# Mutating a nanobody against a Prevotella leucine-rich repeat protein

The nanobody covers a surface near the C-terminal end of the target sequence, where an exposed strand and neighbouring loops mix hydrophobic and acidic side chains. The target is a leucine-rich repeat protein from Prevotella sp., possibly a single domain of it. All structures and binding effects here are computed, not measured.

Target sequence: METIDNGAFACSRIEQINIPSHIKTIGLSAFRNTGLKSLVIEKSDDDSEKCMICRQAFKHCMQLKKVYLSKNVCLNDDTVFSDCPVLKTIEFDNPEVACK

Starting nanobody: QVQLQESGGGLEQAGDSLRLSCAASGLTLSRYSSGWFRQAPGKEREFVAYISSSNGIEYYTNSVKGRFTISRDNAKNTVYLQMNSLKPEDTAVYYCARSSSSVSPGSESGIDYWGQGTQVTVSS

The two are predicted to dock like this:
């Protein structure tokens, strides 16, 4: 499985998730309105493994405050984490490389 | 006249702190995302920090996380980069930038204005 489908976990009560490095797509609103407190996108030593996080994938995650993205993650736009009121900072590597 | 002007660069020793400022004139920062990029000699310009206008989330490249903090003062139309625990590898020209659109945070493709750059040099 290389894709988490659009809306796949929307409105679930999941509180944390580690997403494996082989996932290539996190779909539109896939985790919208979840109970997530933390998110980890695992890194890969294979620079060809890239993960696109689509629009609003983590929208309205009211408890999300710990986000760790791998070097190969591309955020589709600024809406990926919209309405995450307790999320203050995100670290990730070079977005120009990941989004190509 | 429209410009972004960086200031605060200089020569520091490793472990020191430095605060960069970027004042905007003729354009507004408060409704736009802003960021800092840097270019070391012989290297491509790289993303350092970005603050989103829509939700205030601060994005950092991994090498500066925990040491650098981006902030904005809308009343002064100014964005800042607080640089703590400086390392020699932080030596670069630092550029202020404003994004014209909501694109991938830290991507140069959305930048509509660049500052002229301010040199930061960190000796060991």
């Amino acid at each position: 499985m290389e894709t988490i489908d659009n809306g796949a976990f929307a409105c679930s009560r999941i509180e944390q998730i580690n997403i494996p490095s082989h996932i290539k797509t996190i779909g539109l609103s896939a985790f919208r309105n979840t109970g997530l407190k933390s998110l980890v996108i695992e890194k890969s030593d294979d620079d060809s493994e890239k993960c696109m996080i689509c629009r609003q994938a983590f929208k309205h995650c009211m408890q999300l405050k710990k986000v760790y993205l791998s070097k190969n993650v591309c955020l589709n736009d600024d809406t990926v984490f919209s309405d995450c009121p307790v999320l203050k900072t995100i670290e990730f590597d070079n977005p120009e490389v990941a989004c190509k | 006249q429209v410009q972004l002007q960086e200031s605060g660069g200089g020569l520091e020793q490793a472990g020191d702190s430095l605060r960069l400022s970027c004042a905007a004139s003729g354009l507004t920062l408060s409704r736009y995302s802003s960021g800092w990029f840097r270019q070391a000699p012989g290297k491509e310009r790289e993303f350092v920090a970005y603050i989103s206008s829509s939700n205030g989330i601060e994005y950092y490249t991994n090498s500066v996380k925990g040491r650098f903090t981006i902030s904005r003062d809308n009343a002064k139309n100014t964005v800042y980069l607080q640089m703590n625990s400086l390392k020699p590898e932080d030596t670069a020209v630092y550029y202020c930038a404003r994004s014209s659109s909501s694109v991938s945070p830290g991507s140069e493709s959305g930048i509509d204005y660049w500052g002229q750059g301010t040199q930061v040099t960190v000796s060991s």

Numbering is sequential along each chain rather than by an antibody scheme. Every mutation is in the binder, and each variant is compared with the working design, the best so far.

Initially, binder Glu58 and Tyr60 pair with the backbone of the target strand from Lys88 to Phe92. Binder Ile57 and Tyr59 meet nearby hydrophobic residues, while CDR3 reaches target Leu75 and Glu96.

## 1. Positions 54, 104 and 108

Mutating serine 54 to leucine, serine 104 to proline and glutamate 108 to tyrosine is predicted to be damaging. In CDR3, Pro104 reaches target Phe92, Val97 and Ala98 but gives up the hydrogen bond to Leu75, and Tyr108 loses target Glu96. In CDR2, Leu54 rests against target Asp78, which loses its bond to binder Ser52. The new packing apparently cannot replace these polar contacts.

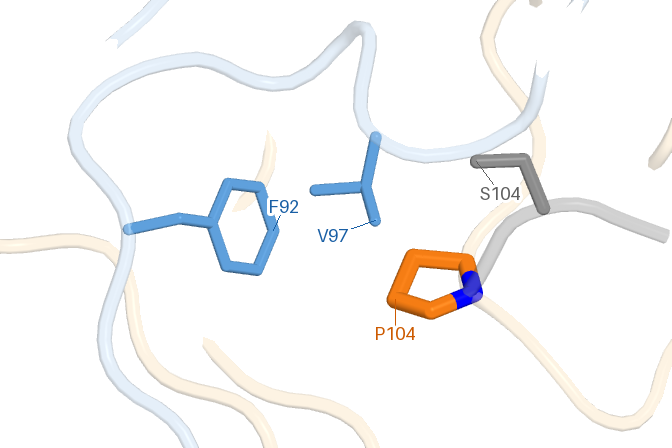
Serine 104 to proline near target Phe92 and Val97, with the old side chain gray, the new one orange and the target blue. Here and below, any dashes link polar atoms that lie close in one sampled model; the text counts only contacts that most of the models share.

## 2. Positions 52, 56 and 102

With serine 52 to alanine, glycine 56 to aspartate and serine 102 to proline, predicted binding is weaker. Ala52 lacks the hydroxyl that bonded to target Asp78. Pro102 lies against target Asp77 and Asp78 but cannot donate a hydrogen bond, plausibly a poor exchange beside carboxylates. Asp56 still only grazes target Lys88.

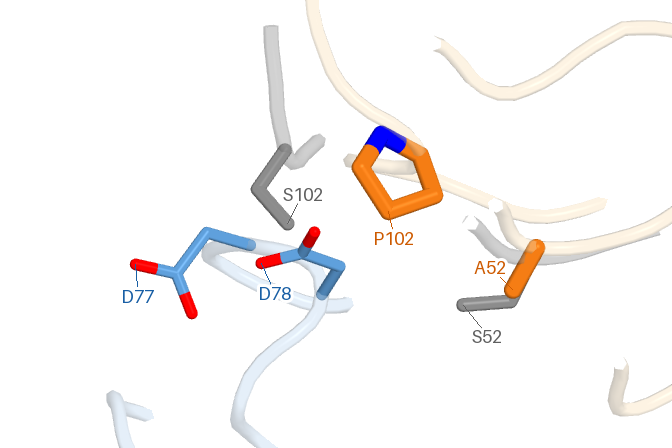
Serine 102 to proline and serine 52 to alanine beside target Asp77 and Asp78.

## 3. Positions 59 and 105

The variant combining tyrosine 59 to serine and proline 105 to leucine ranks far lower. No reliable binding pose emerges. Tyr59 in CDR2 covered target Leu75, Ile90 and Phe92, and Pro105 in CDR3 also met Leu75, so both mutations probably disturb one hydrophobic patch.

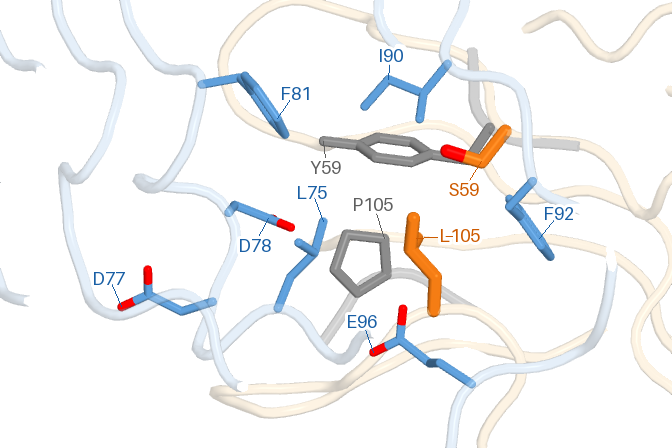
Proline 105 to leucine and tyrosine 59 to serine around target Leu75, Ile90 and Phe92.

## 4. Positions 50, 52 and 57

Three CDR2 mutations, tyrosine 50 to phenylalanine, serine 52 to alanine and isoleucine 57 to leucine, weaken the modelled interaction. Phe50 has no stable contact, and Ala52 again forfeits the bond to target Asp78. Leu57 keeps target Leu87 and exchanges Ile90 for Phe81 and Lys88. Binder Ser104 and Pro105 also release target Leu75, so several losses may contribute.

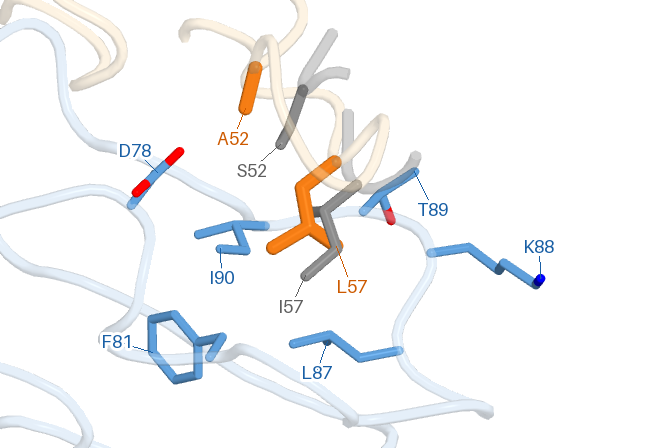
Isoleucine 57 to leucine and serine 52 to alanine near target Asp78, Phe81, Leu87 and Ile90.

## 5. Positions 56, 105 and 109

Changing glycine 56 to aspartate, proline 105 to serine and serine 109 to isoleucine is predicted to be severely damaging. The model finds no dependable pose. Gly56 and Ser109 were peripheral, which makes the loss of the proline ring against target Leu75 the likeliest cause, though it is not isolated.

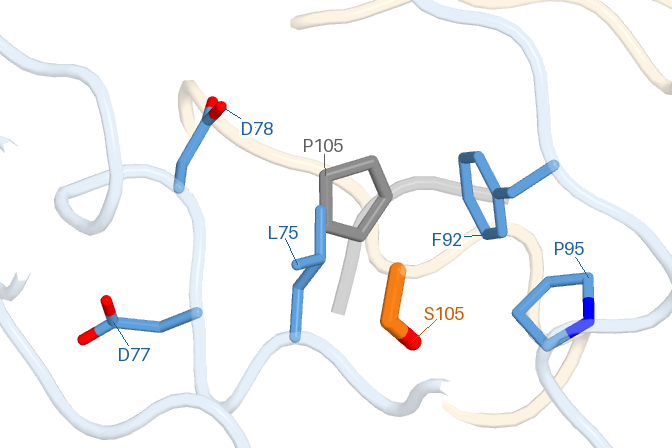
Proline 105 to serine, placed on the earlier pose near target Leu75 and Phe92.

## 6. Positions 54 and 59

Serine 54 to glycine with tyrosine 59 to histidine is far inferior by the score. The pose becomes uncertain. Ser54 only brushed target Asp78, whereas Tyr59 was central. Histidine is aromatic but smaller and more polar, and probably covers target Leu75, Ile90 and Phe92 poorly.

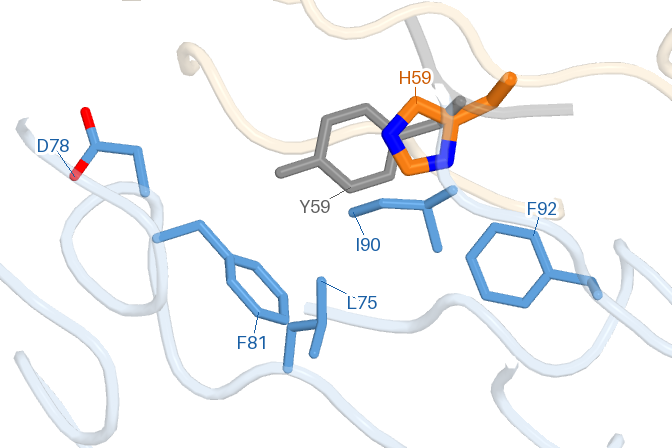
Tyrosine 59 to histidine near target Leu75, Ile90 and Phe92.

## 7. Positions 55 and 58

After asparagine 55 to serine and glutamate 58 to proline, both in CDR2, predicted binding is much weaker. No convincing pose remains. Asn55 made only glancing contacts, but the Glu58 backbone bonded to target Lys88 and Ile90. Proline has no amide hydrogen and likely breaks this strand pairing.

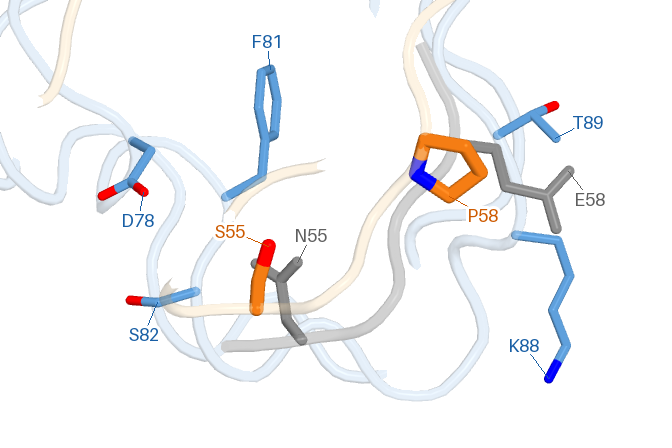
Glutamate 58 to proline and asparagine 55 to serine near target Phe81, Lys88 and Thr89.

## 8. Positions 103, 107 and 108

Three CDR3 mutations, valine 103 to glycine, serine 107 to tyrosine and glutamate 108 to arginine, strengthen the modelled interaction. Tyr107 trades a bond to target Glu96 for one to the Leu75 backbone and lies against Phe92, Pro95 and Cys99. Arg108 keeps the backbone bond to target Glu96 and adds packing, perhaps also relieving repulsion between like charges. Gly103 remains marginal. This variant becomes the working design.

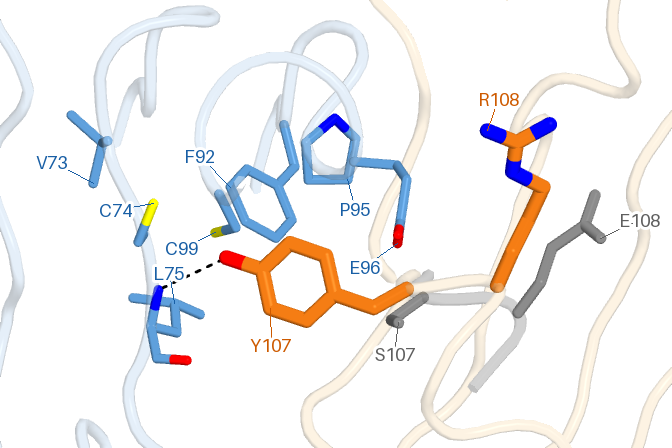
Serine 107 to tyrosine and glutamate 108 to arginine near target Leu75, Phe92, Pro95 and Glu96.

## 9. Positions 52, 53 and 103

The combination of serine 52 to arginine, serine 53 to tyrosine and glycine 103 to alanine ranks lower. Arg52 forms a salt bridge with target Asp78, while Tyr53 and Ala103 contribute little. Binder Ser54 loses its bond to target Asp78, and binder Asn62 moves from target Glu91 to Asp93. These exchanges do not clearly explain the decline.

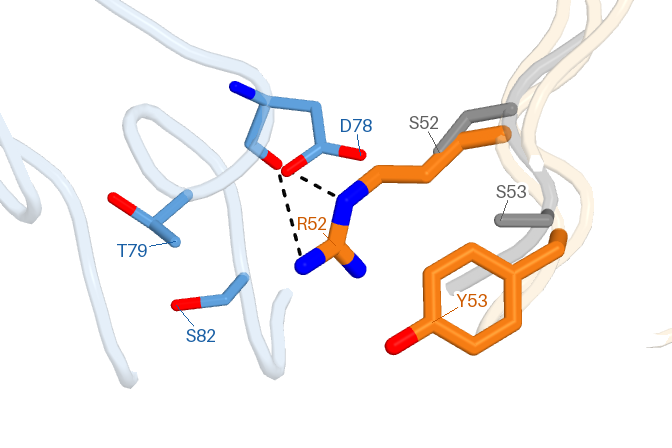
Serine 52 to arginine and serine 53 to tyrosine near target Asp78 and Ser82.

## 10. Positions 54, 59 and 104

Mutating serine 54 to histidine, tyrosine 59 to lysine and serine 104 to phenylalanine makes predicted binding much weaker. The complex has no trustworthy pose. The serines had bonded to target Asp78 and to the backbone of Leu75 and Asn76, respectively. Lysine would also bring a charge to target Ile90 and Phe92, so any of the three could be responsible.

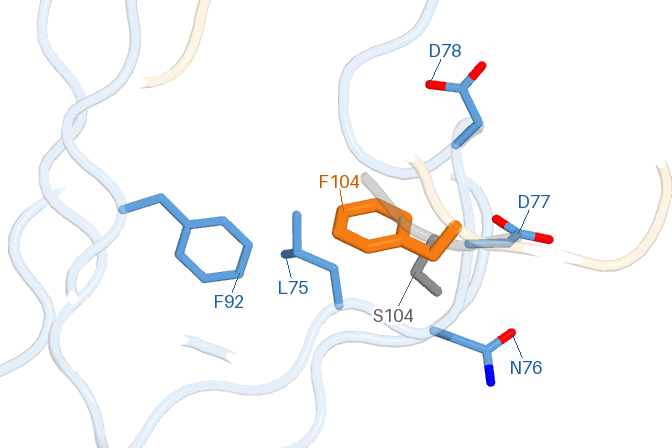
Serine 104 to phenylalanine, placed on the earlier pose near target Leu75 and Asn76.

## 11. Positions 107 and 111

Tyrosine 107 to serine with isoleucine 111 to valine is predicted to be tolerated, ranking about level. Ser107 gives up the aromatic packing and regains target Glu96, and position 111 stays out of contact. Binder Ser33 and Ser53 replace Ser54 in bonding to target Asp78. Tyrosine therefore seems dispensable in this pose, but the working design retains it.

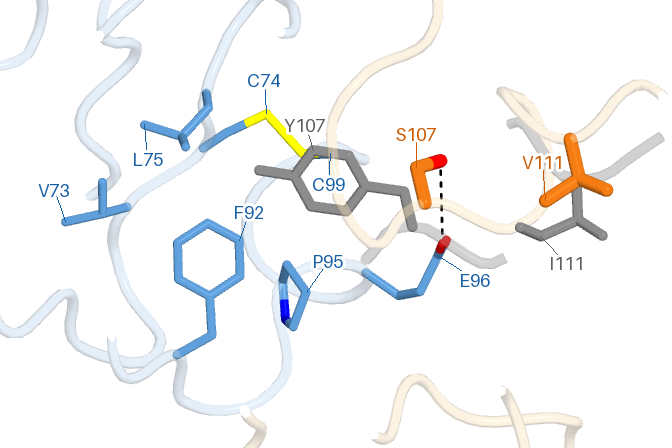
Tyrosine 107 to serine and isoleucine 111 to valine, with target Leu75, Phe92 and Glu96.

## 12. Positions 104 and 106

With serine 104 to glycine and glycine 106 to asparagine, the modelled interaction gets much stronger. The pose shifts. Gly106 only skimmed target Pro95, but Asn106 bonds to the backbone of Val73 and Cys99 and fits against Phe92, Pro95 and Cys99. Gly104 surrenders the serine's hydrogen bonds, though its flexibility may let CDR3 settle. Binder Pro105 gains target Phe92, and binder Ser102 replaces Ser52 and Ser54 at target Asp78. Both mutations enter the working design.

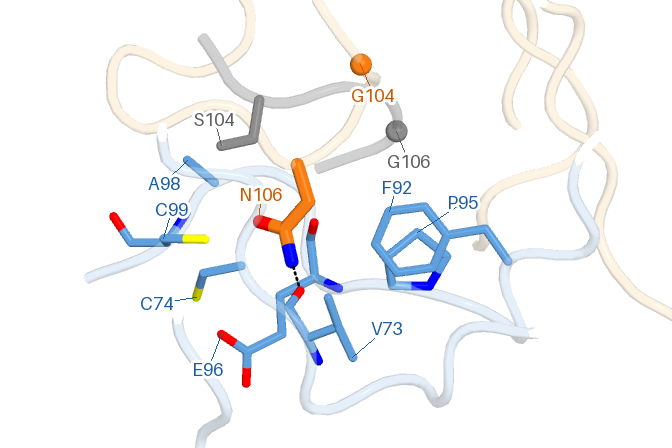
Glycine 106 to asparagine and serine 104 to glycine near target Val73, Phe92, Pro95 and Cys99.

## 13. Positions 107, 108 and 110

Tyrosine 107 to phenylalanine, arginine 108 to valine and glycine 110 to tyrosine together rank far lower. In the shifted pose, Tyr107 lay against target Asn76 and Asp77, and Arg108 bonded to Asn76. Phe107 and Tyr110 find no stable partner, while Val108 sits against target Pro95 and Glu96. Removing polar groups seems to detach this stretch from the target's polar loop.

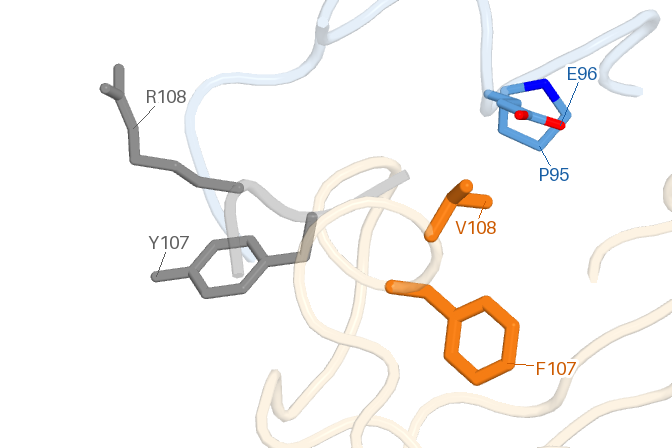
Tyrosine 107 to phenylalanine and arginine 108 to valine near target Pro95 and Glu96.

## 14. Positions 53, 102 and 109

Changing serine 53 to lysine, serine 102 to asparagine and serine 109 to glycine is predicted to be advantageous. Asn102 now holds target Asp78 backbone to backbone, and binder Ser33 and Ser52 also bond to that residue. Lys53 scarcely reaches it but may offer a favourable charge, while Gly109 has no stable contact. Fuller engagement of this aspartate plausibly explains the gain, and all three mutations are carried forward.

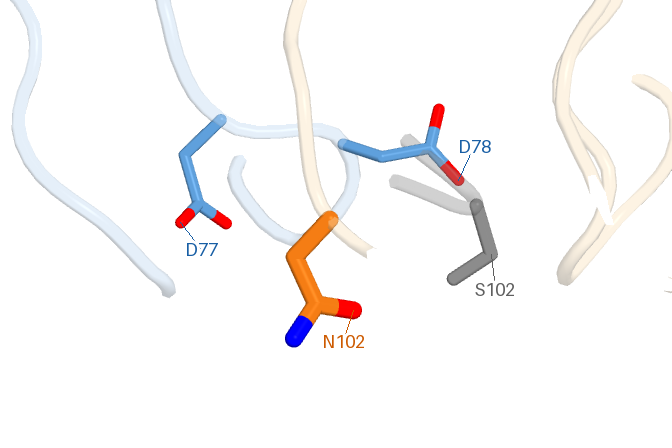
Serine 102 to asparagine beside target Asp77 and Asp78.

## 15. Positions 106, 107 and 108

Asparagine 106 to serine, tyrosine 107 to glutamate and arginine 108 to glycine greatly weaken the modelled interaction. In the working design, Asn106 bonds to the backbone of target Val73, Leu75, Glu96, Ala98 and Cys99. The shorter serine keeps only the Leu75 bond. Glu107 abandons target Met52, Asn76 and Lys100, and Gly108 loses backbone pairing with target Cys99, so the CDR3 anchor appears largely undone.

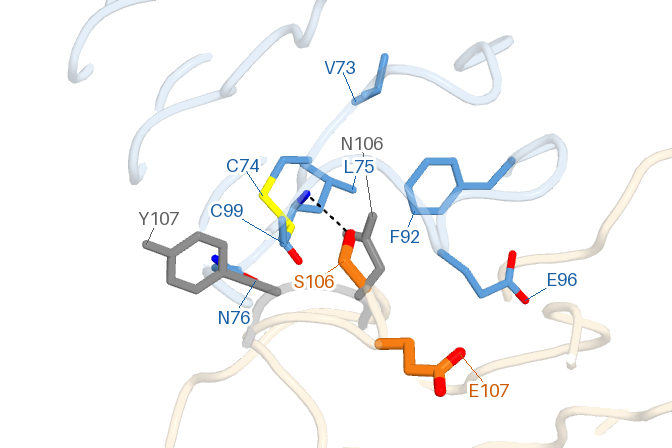
Asparagine 106 to serine and tyrosine 107 to glutamate near target Val73, Leu75, Asn76 and Cys99.

## 16. Positions 33, 59 and 105

The variant with serine 33 to glutamate, tyrosine 59 to tryptophan and proline 105 to asparagine is far inferior by the score. Trp59 extends its packing to target Leu69, Phe81 and Phe92. However, Asn105 loses the proline's fit against target Leu75 and Phe92, and Glu33 in CDR1 drops the bond to target Asp78, which it may repel. These losses could mask any benefit from tryptophan.

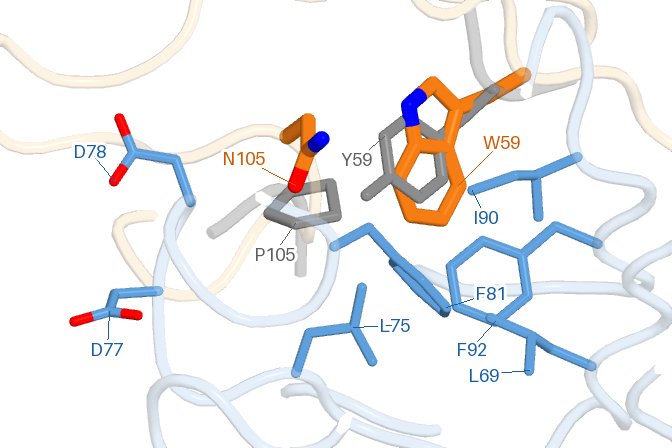
Tyrosine 59 to tryptophan and proline 105 to asparagine near target Leu69, Leu75, Phe81 and Phe92.

## 17. Positions 53, 56 and 106

Predicted binding is much weaker after lysine 53 to asparagine, glycine 56 to tyrosine and asparagine 106 to methionine. Positions 53 and 56 make little contact before or after. Met106 lacks the side-chain amide and merely grazes target Pro95, so the lost hydrogen-bond network is the probable cause.

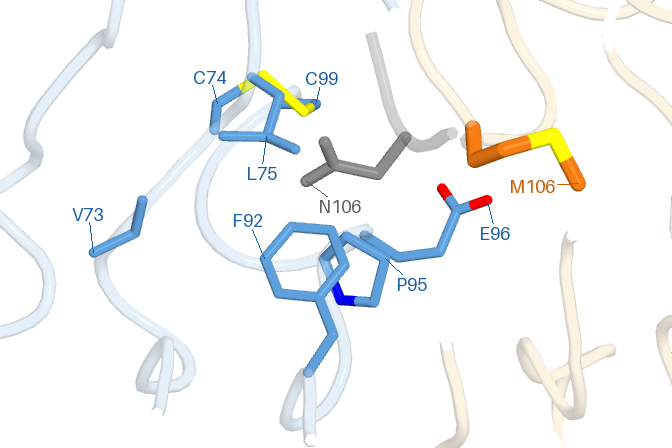
Asparagine 106 to methionine near target Val73, Leu75, Pro95 and Cys99.

## 18. Positions 106 and 107

Asparagine 106 to lysine with tyrosine 107 to threonine ranks far lower. Lys106 only brushes target Leu75 and Pro95, suggesting that a long, charged donor cannot replace a compact amide. Thr107 loses the tyrosine's packing, and binder Ser33, Ser52 and Asn102 all release target Asp78.

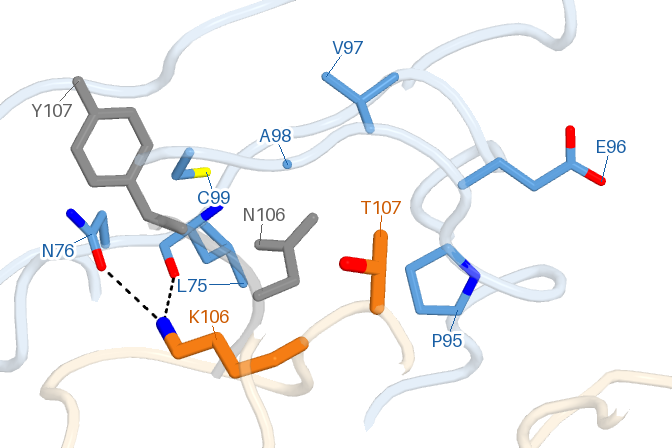
Asparagine 106 to lysine and tyrosine 107 to threonine near target Leu75, Asn76, Pro95 and Ala98.

## 19. Positions 59, 105 and 106

Mutating tyrosine 59 to aspartate, proline 105 to tyrosine and asparagine 106 to valine is predicted to be severely damaging. No credible pose is found. Asp59 would put a charge beside target Leu75 and Ile90, Tyr105 may crowd the proline's site, and Val106 has no side-chain group for hydrogen bonding.

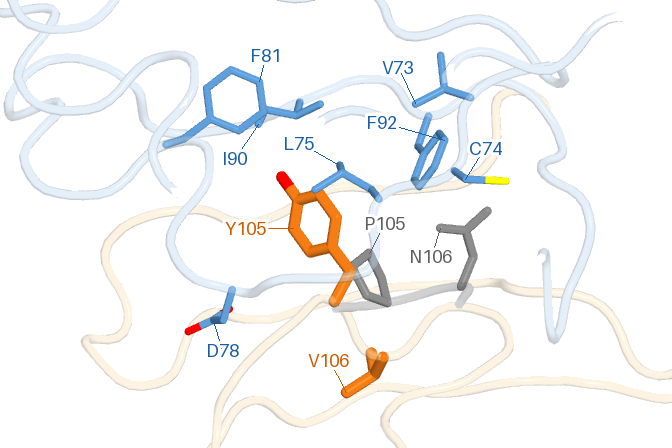
Asparagine 106 to valine and proline 105 to tyrosine, placed on the earlier pose near target Val73, Leu75 and Phe92.

## The final design and the target's preferences

The best design is variant 14, which accumulates the mutations of variants 8, 12 and 14. It ranks far higher than the starting nanobody, and its interface is predicted with confidence.

Final nanobody: QVQLQESGGGLEQAGDSLRLSCAASGLTLSRYSSGWFRQAPGKEREFVAYISKSNGIEYYTNSVKGRFTISRDNAKNTVYLQMNSLKPEDTAVYYCARSSSNGGPNYRGGIDYWGQGTQVTVSS

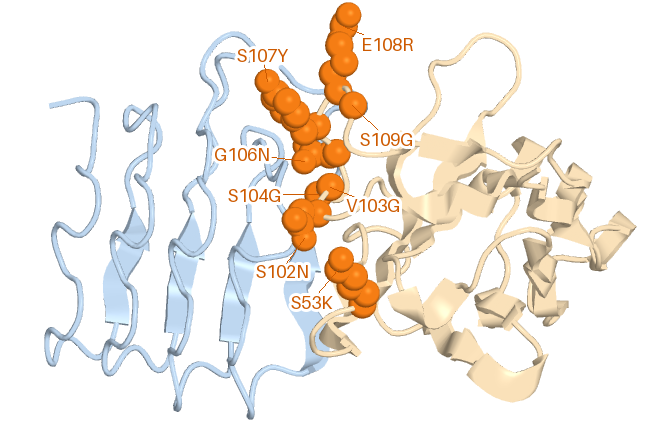
The final complex, with the target pale blue, the binder pale orange and the mutated side chains as orange spheres.

The predictions favour a binder that pairs with the target's Lys88 to Phe92 strand through the backbone at positions 58 and 60. Alongside it, Ile57, an aromatic Tyr59 and Pro105 cover the hydrophobic patch of target Leu75, Leu87, Ile90 and Phe92. Framework Phe37 and Phe47 extend the packing, and binder Lys65 forms a salt bridge with target Glu91.

In CDR3, they favour a compact amide at 106, preceded by glycines at 103 and 104, to engage the target's exposed loop backbone. Tyr107 and Arg108 support this anchor in the final pose. Target Asp78 is best served by small hydrogen-bond donors at binder positions 33 and 52, together with the backbone of Asn102.

The modelled results argue against proline at 58, small or charged residues at 59, an acid at 33, and replacing Pro105 or Asn106. Because every variant combines mutations, these preferences are inferences from recurring patterns and contacts.